# Mutating a nanobody against ribosomal protein bS18

An arginine flanked by two prolines sits in a loop of small ribosomal subunit protein bS18, the target here. It belongs to a site rich in arginines and lysines, with a few aspartates among them.

Target sequence: MPPRKLDRKPQKPRPNPLDQAKITYIDYKDTDLLRKFISDRGKIRSRRVTRITAQQQRQVSRAIKNAREMALLPYVSK

Starting nanobody: QVQLVESGGGLVQPGGSLRLSCAASGFEFKKYRMNWVRQPPGKGLEWVSDISSTGSLTTYVDSVEGRFTIIRDNDKKMVYLQMTSLKTEDTAVYYCAKDSGSFDDDDFDHEGQGTQVTVSS

In silico complex, binder last:
Amino acid sequence: MPPRKLDRKPQKPRPNPLDQAKITYIDYKDTDLLRKFISDRGKIRSRRVTRITAQQQRQVSRAIKNAREMALLPYVSK
Amino acid sequence: QVQLVESGGGLVQPGGSLRLSCAASGFEFKKYRMNWVRQPPGKGLEWVSDISSTGSLTTYVDSVEGRFTIIRDNDKKMVYLQMTSLKTEDTAVYYCAKDSGSFDDDDFDHEGQGTQVTVSS
């Protein structure tokens, strides 16, 4: 894979989206919020991409798993 | 093929307003997070804002929070950046960028040609 141009990669990390939105409670029924943390194949995105704290990631992961069990979100697709 | 076309840039005085537009085609627009990034003259690329696939969650770089608003229209496949209280530091080429959707990659897989915004007294 050819290397990317340096000028095509943002220099600074993006802010924590949950902190910026002042979201402290992760509702498993809010699938629009949860989908921000899910890849296009349905996997929970890594903290490297989500840019949230370890505690927040655990809350989001738990909510996604609950949403899957309640058939509000799909499981991982191939 | 994926295409993103930015427009709406121009010359404006400090304190002024502009609304940038991005027309998207060639992919399932409503499924992807969309971004605005910018490149000031002689500097590297700076991420500005993103918006979730439905539009319900938006995030901004600190320097523009409260002044810029990212909006999307999934029916028209458009992304907008409403800019107010513009400063000379906002001078840059602005690019609309599609999120890759990847589990472990925060790169953009496509971006447009850009639109120039110049804030000068």

Every structure and binding effect below comes from computation, and none is a laboratory measurement. Residues are numbered sequentially along each chain, not by an antibody scheme. Each trial mutates the working design, the best binder so far, in its recognition loops (CDR1, CDR2 and CDR3).

## Trial 1: p.Gly101Glu

Gly101 in CDR3 shares a backbone hydrogen bond with target Asp40. Can glutamate take its place?

Prediction: The effect is negative, and the binder has no reliable placement. A side chain may crowd this spot, or its charge may repel Asp40.

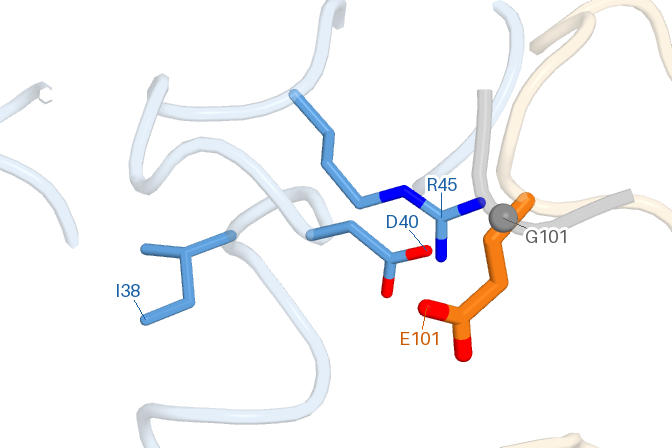
The p.Gly101Glu site, with the old residue gray, the new orange, and target Ile38, Asp40 and Arg45 blue. Only one of the repeated predictions is pictured each time, with dashes for its possible hydrogen bonds; the text follows the consensus of the predictions, so the two can differ.

## Trial 2: p.Ser102Trp

Next door, the backbone of Ser102 hydrogen-bonds to target Arg45. What does tryptophan do here?

Prediction: The effect is negative, with no dependable binding geometry. The rigid ring may be hard to accommodate.

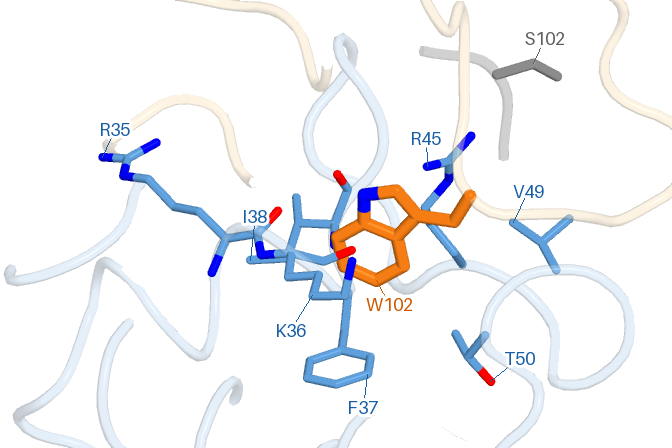
p.Ser102Trp overlaid on the earlier pose, near target Lys36, Ile38 and Arg45.

## Trial 3: p.Thr54Val and p.Ser102Lys

Thr54 in CDR2 touches and hydrogen-bonds to target Asp32, while Ser102 bonds to target Arg45. How do valine and lysine compare?

Prediction: The effect is positive, and both are kept. Val54 still rests against Asp32, and Lys102 only grazes target Ser39 and Arg45. Binder Tyr32 and Arg33 gain hydrogen bonds to target Asp40 and Ile38 respectively, though binder Asp99 loses its salt bridge to Arg45. The benefit may lie in this rearrangement, and neither mutation can claim it alone.

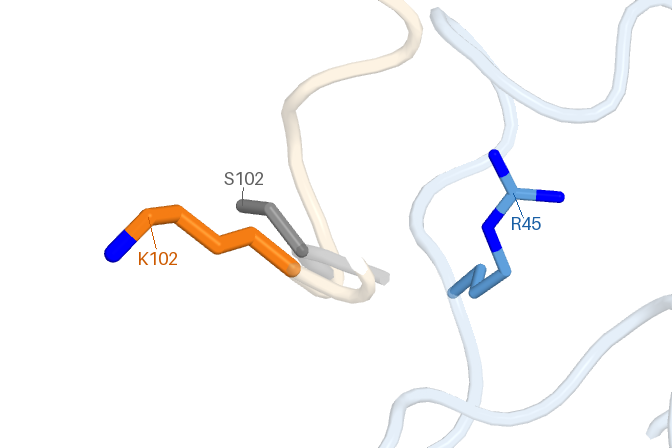
p.Ser102Lys beside target Arg45.

## Trial 4: p.Asp106Tyr and p.His110Ala

In CDR3, Asp106 forms a salt bridge with target Arg51, touches Val49 and bonds through its backbone to Arg14. Binder His110 touches target Pro3. What if they become tyrosine and alanine?

Prediction: A strongly negative effect follows, and the complex is uncertain. Bulk at 106 is one possible cause, the loss of histidine another.

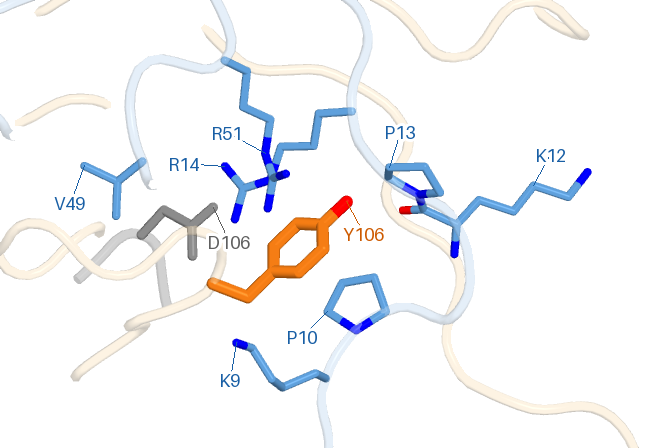
p.Asp106Tyr overlaid on the earlier pose, near target Arg14, Val49 and Arg51.

## Trial 5: p.Tyr32Lys and p.Leu57Asp

Tyr32 in CDR1 hydrogen-bonds to target Asp40, and Leu57 in CDR2 leans on target Lys36. What if each takes the charge opposite to its partner's?

Prediction: The effect is strongly negative, with no convincing placement. Charge pairing may be a poor substitute for the packing that a ring and a leucine provide.

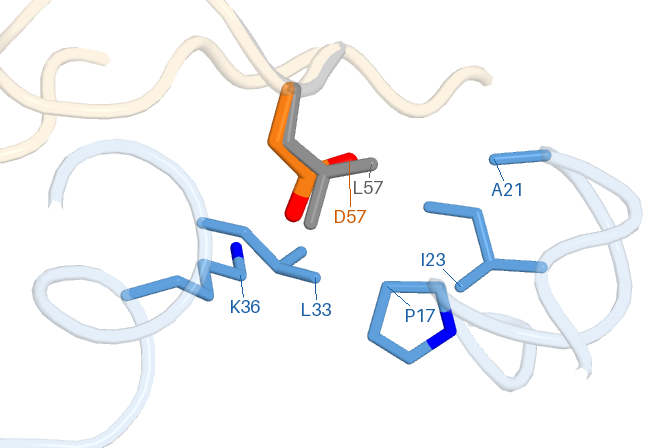
p.Leu57Asp overlaid on the earlier pose, near target Ile23, Leu33 and Lys36.

## Trial 6: p.Leu57Tyr and p.Asp106Asn

Leu57 meets target Lys36, and Asp106 pairs with target Arg51. Can tyrosine and asparagine stand in?

Prediction: Together they have a large negative effect and leave the binding mode unresolved. Crowding at 57, lost charge at 106, or both could be responsible.

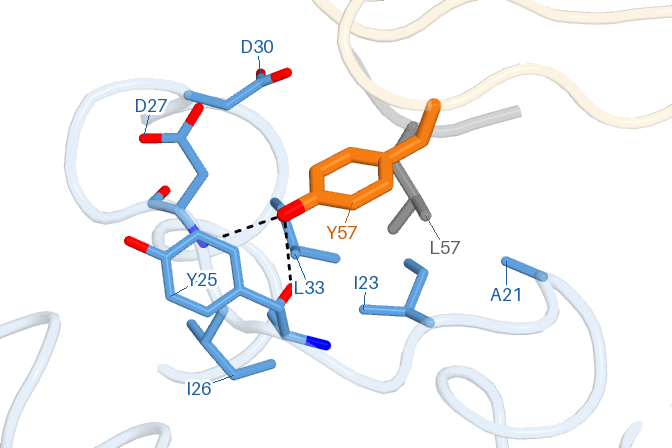
p.Leu57Tyr with target Ile23, Tyr25 and Leu33.

## Trial 7: p.Val54Thr and p.Asp106Asn

Val54 lies against target Asp32. What happens if it reverts to threonine while Asp106, the partner of target Arg51, becomes asparagine?

Prediction: The effect is negative. Asn106 keeps its contacts with target Arg14 and Val49 but loses the salt bridge. Thr54 still touches Asp32, yet the hydrogen bonds gained in trial 3 disappear. Either loss could matter.

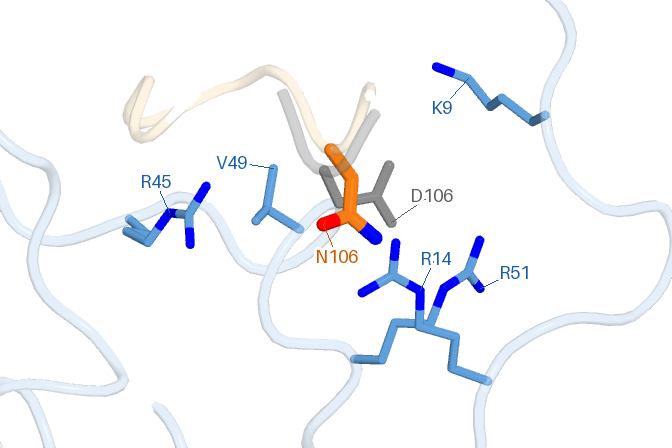
p.Asp106Asn among target Arg14, Val49 and Arg51.

## Trial 8: p.Ser56Asn and p.Leu57Ile

In CDR2, Ser56 touches target Asp32 and Leu57 touches target Lys36. How do asparagine and isoleucine fare?

Prediction: The effect is strongly negative, and no trustworthy complex emerges. Isoleucine branches closer to the backbone than leucine, so shape may matter at 57, although Asn56 could contribute.

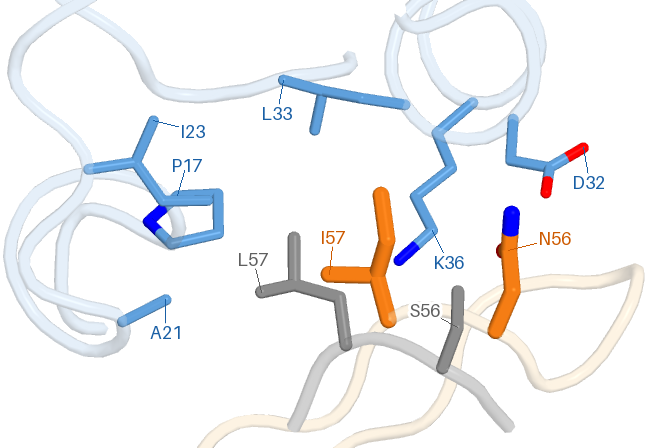
p.Leu57Ile and p.Ser56Asn near target Asp32, Leu33 and Lys36.

## Trial 9: p.Asn35Tyr and p.Leu57Tyr

Asn35, at the end of CDR1, brushes target Arg14, while Leu57 rests on target Lys36. What do two tyrosines bring?

Prediction: They bring a large negative effect and no settled placement. Both trials containing Tyr57 fare badly, which suggests a poor fit without isolating it.

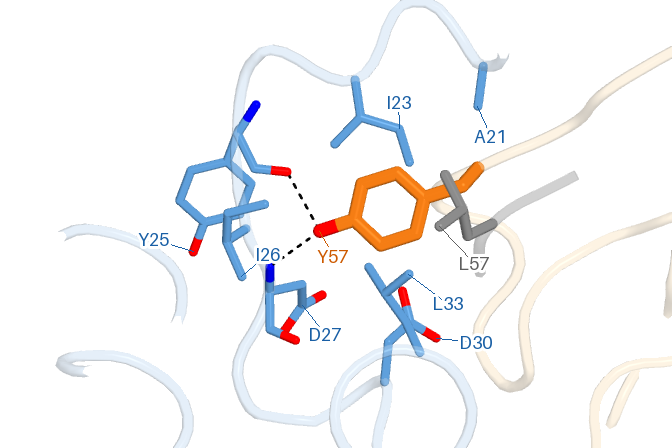
p.Leu57Tyr near target Ala21, Ile23 and Leu33.

## Trial 10: p.Asp106Trp and p.Asp107Gln

Asp106 and Asp107 in CDR3 form salt bridges with target Arg51 and Lys9 respectively. Can tryptophan and glutamine replace them?

Prediction: The effect is strongly negative, and the binder cannot be placed reliably. Removing two acids from beside a basic surface may hurt, as may another large ring at 106.

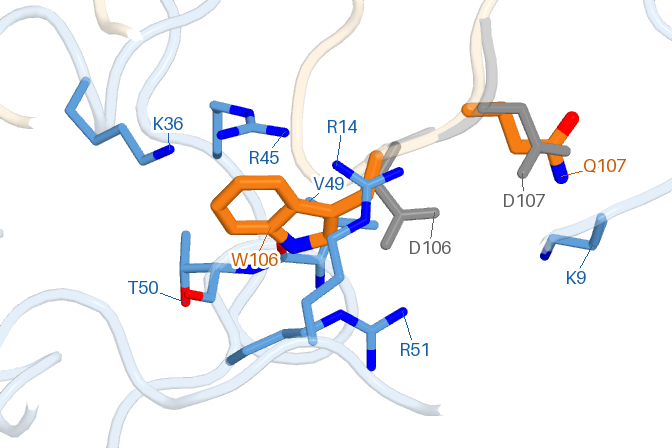
p.Asp106Trp and p.Asp107Gln overlaid on the earlier pose, near target Lys9, Arg14 and Arg51.

## Trial 11: p.Asp105Ser

Asp105 in CDR3 makes only glancing contact with target Arg45 and Val49. What does serine change?

Prediction: The effect is positive, and Ser105 joins the working design. Its backbone hydrogen-bonds to Arg45, while binder Asp106 gains a salt bridge with target Arg14 and loses contact with Val49. Dropping an unpaired acid from a run of aspartates may help the loop settle.

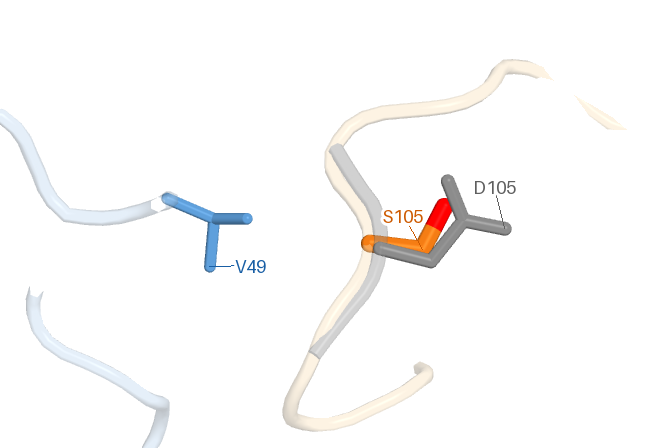
p.Asp105Ser beside target Val49.

## Trial 12: p.Ser56Tyr and p.Phe103Asp

Ser56 touches target Asp32. Phe103 in CDR3 lies against target Lys43 and shares a backbone hydrogen bond with target Ser46. What about tyrosine and aspartate?

Prediction: The pair has a strongly negative effect. Tyr56 and Asp103 still touch Asp32 and Lys43, but the Ser46 bond is gone, along with several contacts near the target's N-terminus. A short acid may hold this stretch of backbone poorly, though Tyr56 may share the blame.

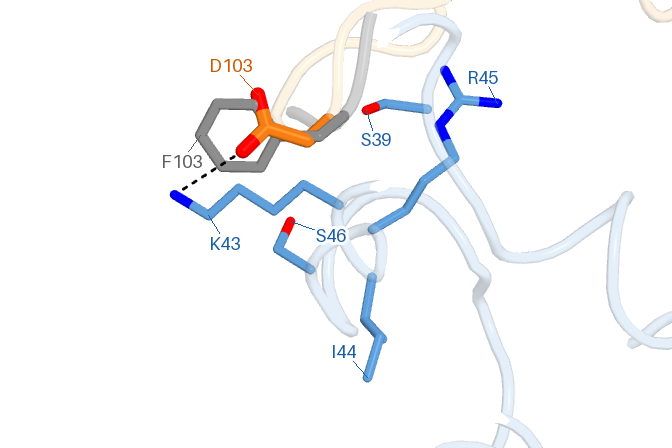
p.Phe103Asp near target Lys43, Arg45 and Ser46.

## Trial 13: p.Phe103Tyr and p.Ser105Ala

Phe103 contacts target Lys43 and Ser46, and Ser105 bonds to target Arg45. Does adding a hydroxyl to one and removing it from the other matter?

Prediction: The effect is neutral, so the working design stands. Both backbone bonds survive, and Tyr103 adds packing against Arg45 and Ser46. The serine hydroxyl appears dispensable.

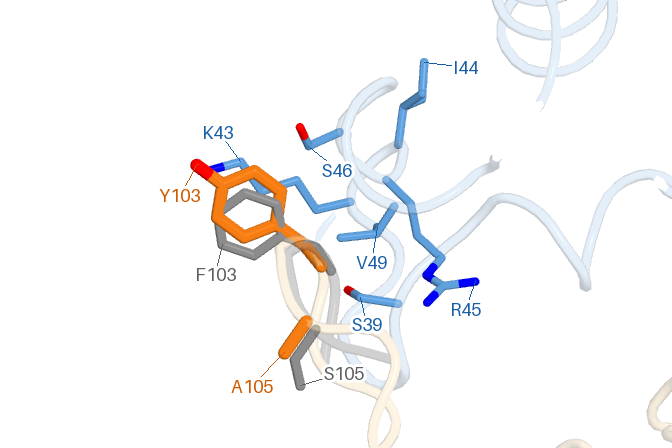
p.Phe103Tyr and p.Ser105Ala with target Lys43, Arg45, Ser46 and Val49.

## Trial 14: p.Arg33Met and p.Phe103Lys

Arg33 in CDR1 hydrogen-bonds to the target backbone at Lys36 and Ile38, and sits close to the like charge of target Arg45. Phe103 rests on target Lys43. How do methionine and lysine do?

Prediction: The effect is positive, and both carry forward. Met33 lies against Lys36, while Lys103 touches Lys43 and Arg45 and keeps the backbone bond to target Ser46. Binder Asp99 regains its salt bridge with Arg45, plausibly because the repelling arginine is gone.

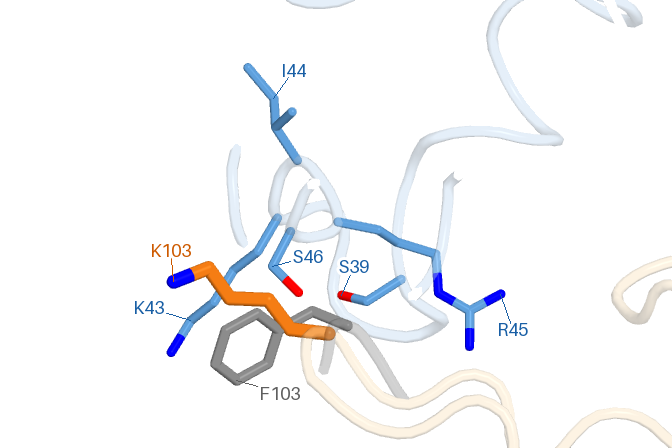
p.Phe103Lys beside target Lys43, Arg45 and Ser46.

## Trial 15: p.Lys31Ile and p.Ser56Asn

Lys31 in CDR1 hydrogen-bonds to the backbone of target Asp40, and Ser56 now bonds to target Asp32. What follows from isoleucine and asparagine?

Prediction: Little changes, and neither is kept. Ile31 skims Asp40 and Asn56 rests on Asp32, so the lost hydrogen bonds seem to contribute little.

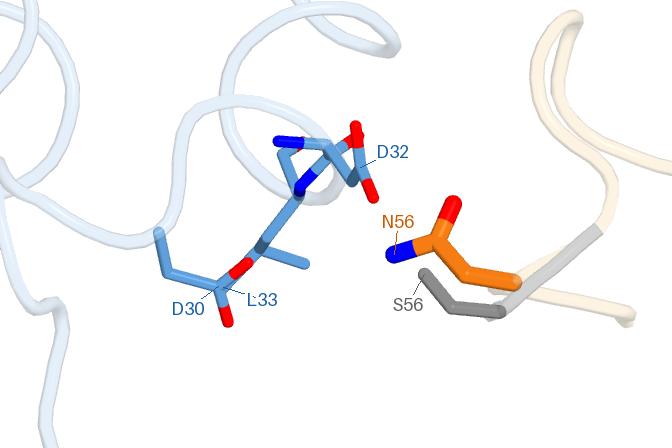
p.Ser56Asn near target Asp30, Asp32 and Leu33.

## Trial 16: p.Lys103Phe

Lys103 contacts target Lys43, Arg45 and Ser46. What if phenylalanine returns?

Prediction: The effect is neutral, and lysine stays. Phe103 retains the Lys43 contact and the Ser46 backbone bond. This points to p.Arg33Met as the main source of the gain in trial 14.

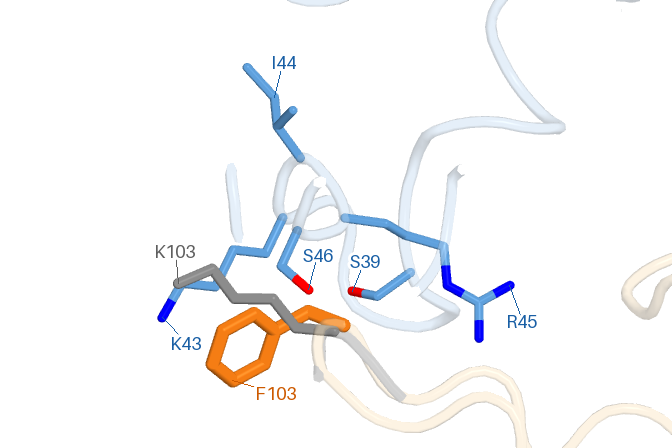
p.Lys103Phe with target Lys43, Arg45 and Ser46.

## Trial 17: p.Ser105Met and p.Asp107Trp

Ser105 bonds to target Arg45, and Asp107 pairs with target Lys9. How do two larger, hydrophobic residues compare?

Prediction: The net effect is negligible, and neither is adopted. Met105 loses the backbone bond, while Trp107 spreads over target Lys9, Pro10, Pro13 and Arg14. New packing may offset the lost polar contacts.

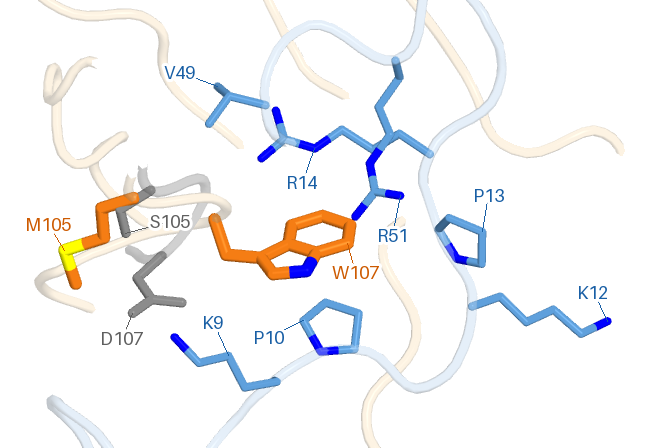
p.Asp107Trp and p.Ser105Met near target Lys9, Pro10, Arg14 and Val49.

## Trial 18: p.Gly55Ala and p.Asp106Asn

Gly55 in CDR2 just reaches target Asp32, and Asp106 pairs with target Arg51. What do alanine and asparagine do in this setting?

Prediction: The outcome is neutral, leaving the working design as it is. Ala55 makes no lasting contact. Asn106 gives up the salt bridge but hydrogen-bonds to the backbone of target Val49, a possible compensation absent in trial 7.

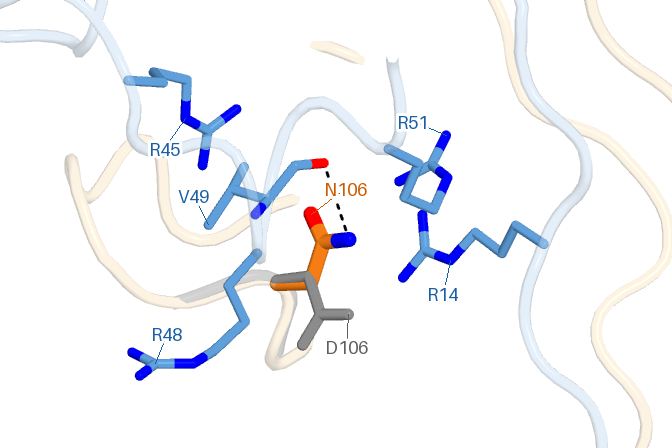
p.Asp106Asn beside target Arg14, Val49 and Arg51.

## Trial 19: p.Ser52Asn and p.Ser56Lys

Both CDR2 serines hydrogen-bond to target Asp32. Can asparagine and lysine serve instead?

Prediction: The effect is about nil, and the serines stay. Asn52 bonds to the backbone of Asp32 and touches target Lys36, while Lys56 meets Asp32 without a salt bridge. This patch seems to accept several polar arrangements.

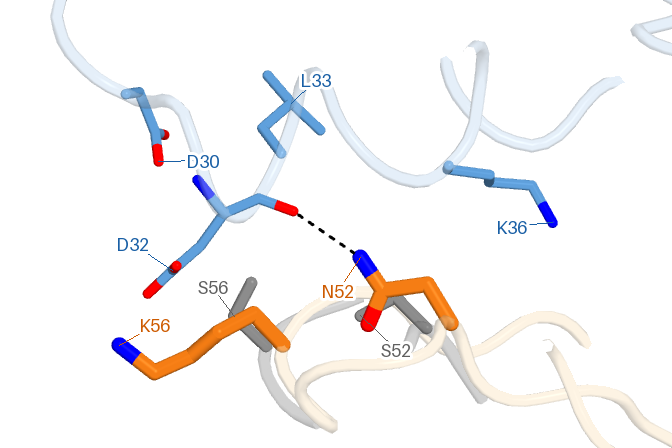
p.Ser56Lys and p.Ser52Asn near target Asp32, Leu33 and Lys36.

## The resulting design

The best design comes from trial 14 and carries p.Arg33Met, p.Thr54Val, p.Ser102Lys, p.Phe103Lys and p.Asp105Ser. It is predicted to be far better than the start, with moderate confidence in the modelled interface.

Final sequence: QVQLVESGGGLVQPGGSLRLSCAASGFEFKKYMMNWVRQPPGKGLEWVSDISSVGSLTTYVDSVEGRFTIIRDNDKKMVYLQMTSLKTEDTAVYYCAKDSGKKDSDDFDHEGQGTQVTVSS

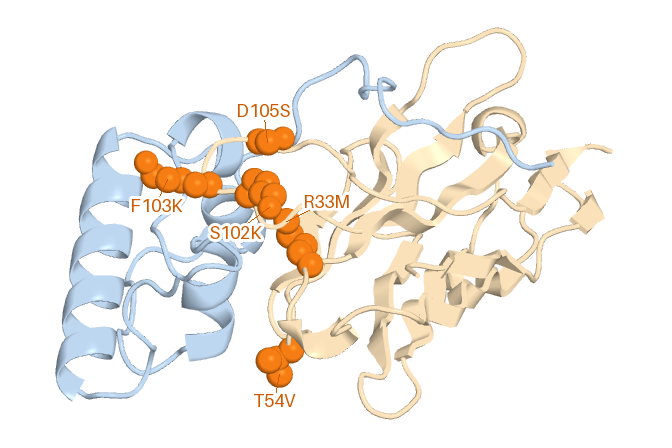
The final complex, with the target pale blue, the binder pale orange and the side chains that differ from the start as orange spheres.

## What bS18 wants from a binder

The predictions favor a CDR3 whose backbone, at positions 101 to 103, bonds to target Asp40, Arg45 and Ser46. They prefer glycine at 101, lysine or an aromatic ring at 103, and an uncharged residue at 105. Val54 and Lys102 are favored as a pair.

Binder acids at 50, 99, 106, 107 and 111 pair with target Lys36, Arg45, Arg51, Lys9 and Arg8 respectively, although Asn106 and Trp107 can be tolerated alongside new contacts. Binder Leu45, Trp47 and Phe108, none of them varied here, cover the target's proline-rich loop. Against target Lys36, the predictions favor methionine at 33 and leucine at 57.

They argue against arginine at 33, acids at 101, 103 or 105, and large rings at 102 or 106. Replacing Leu57 also looks risky, though it is only ever changed with a second mutation. Even on this basic target, negative charge seems useful only where it can reach a partner.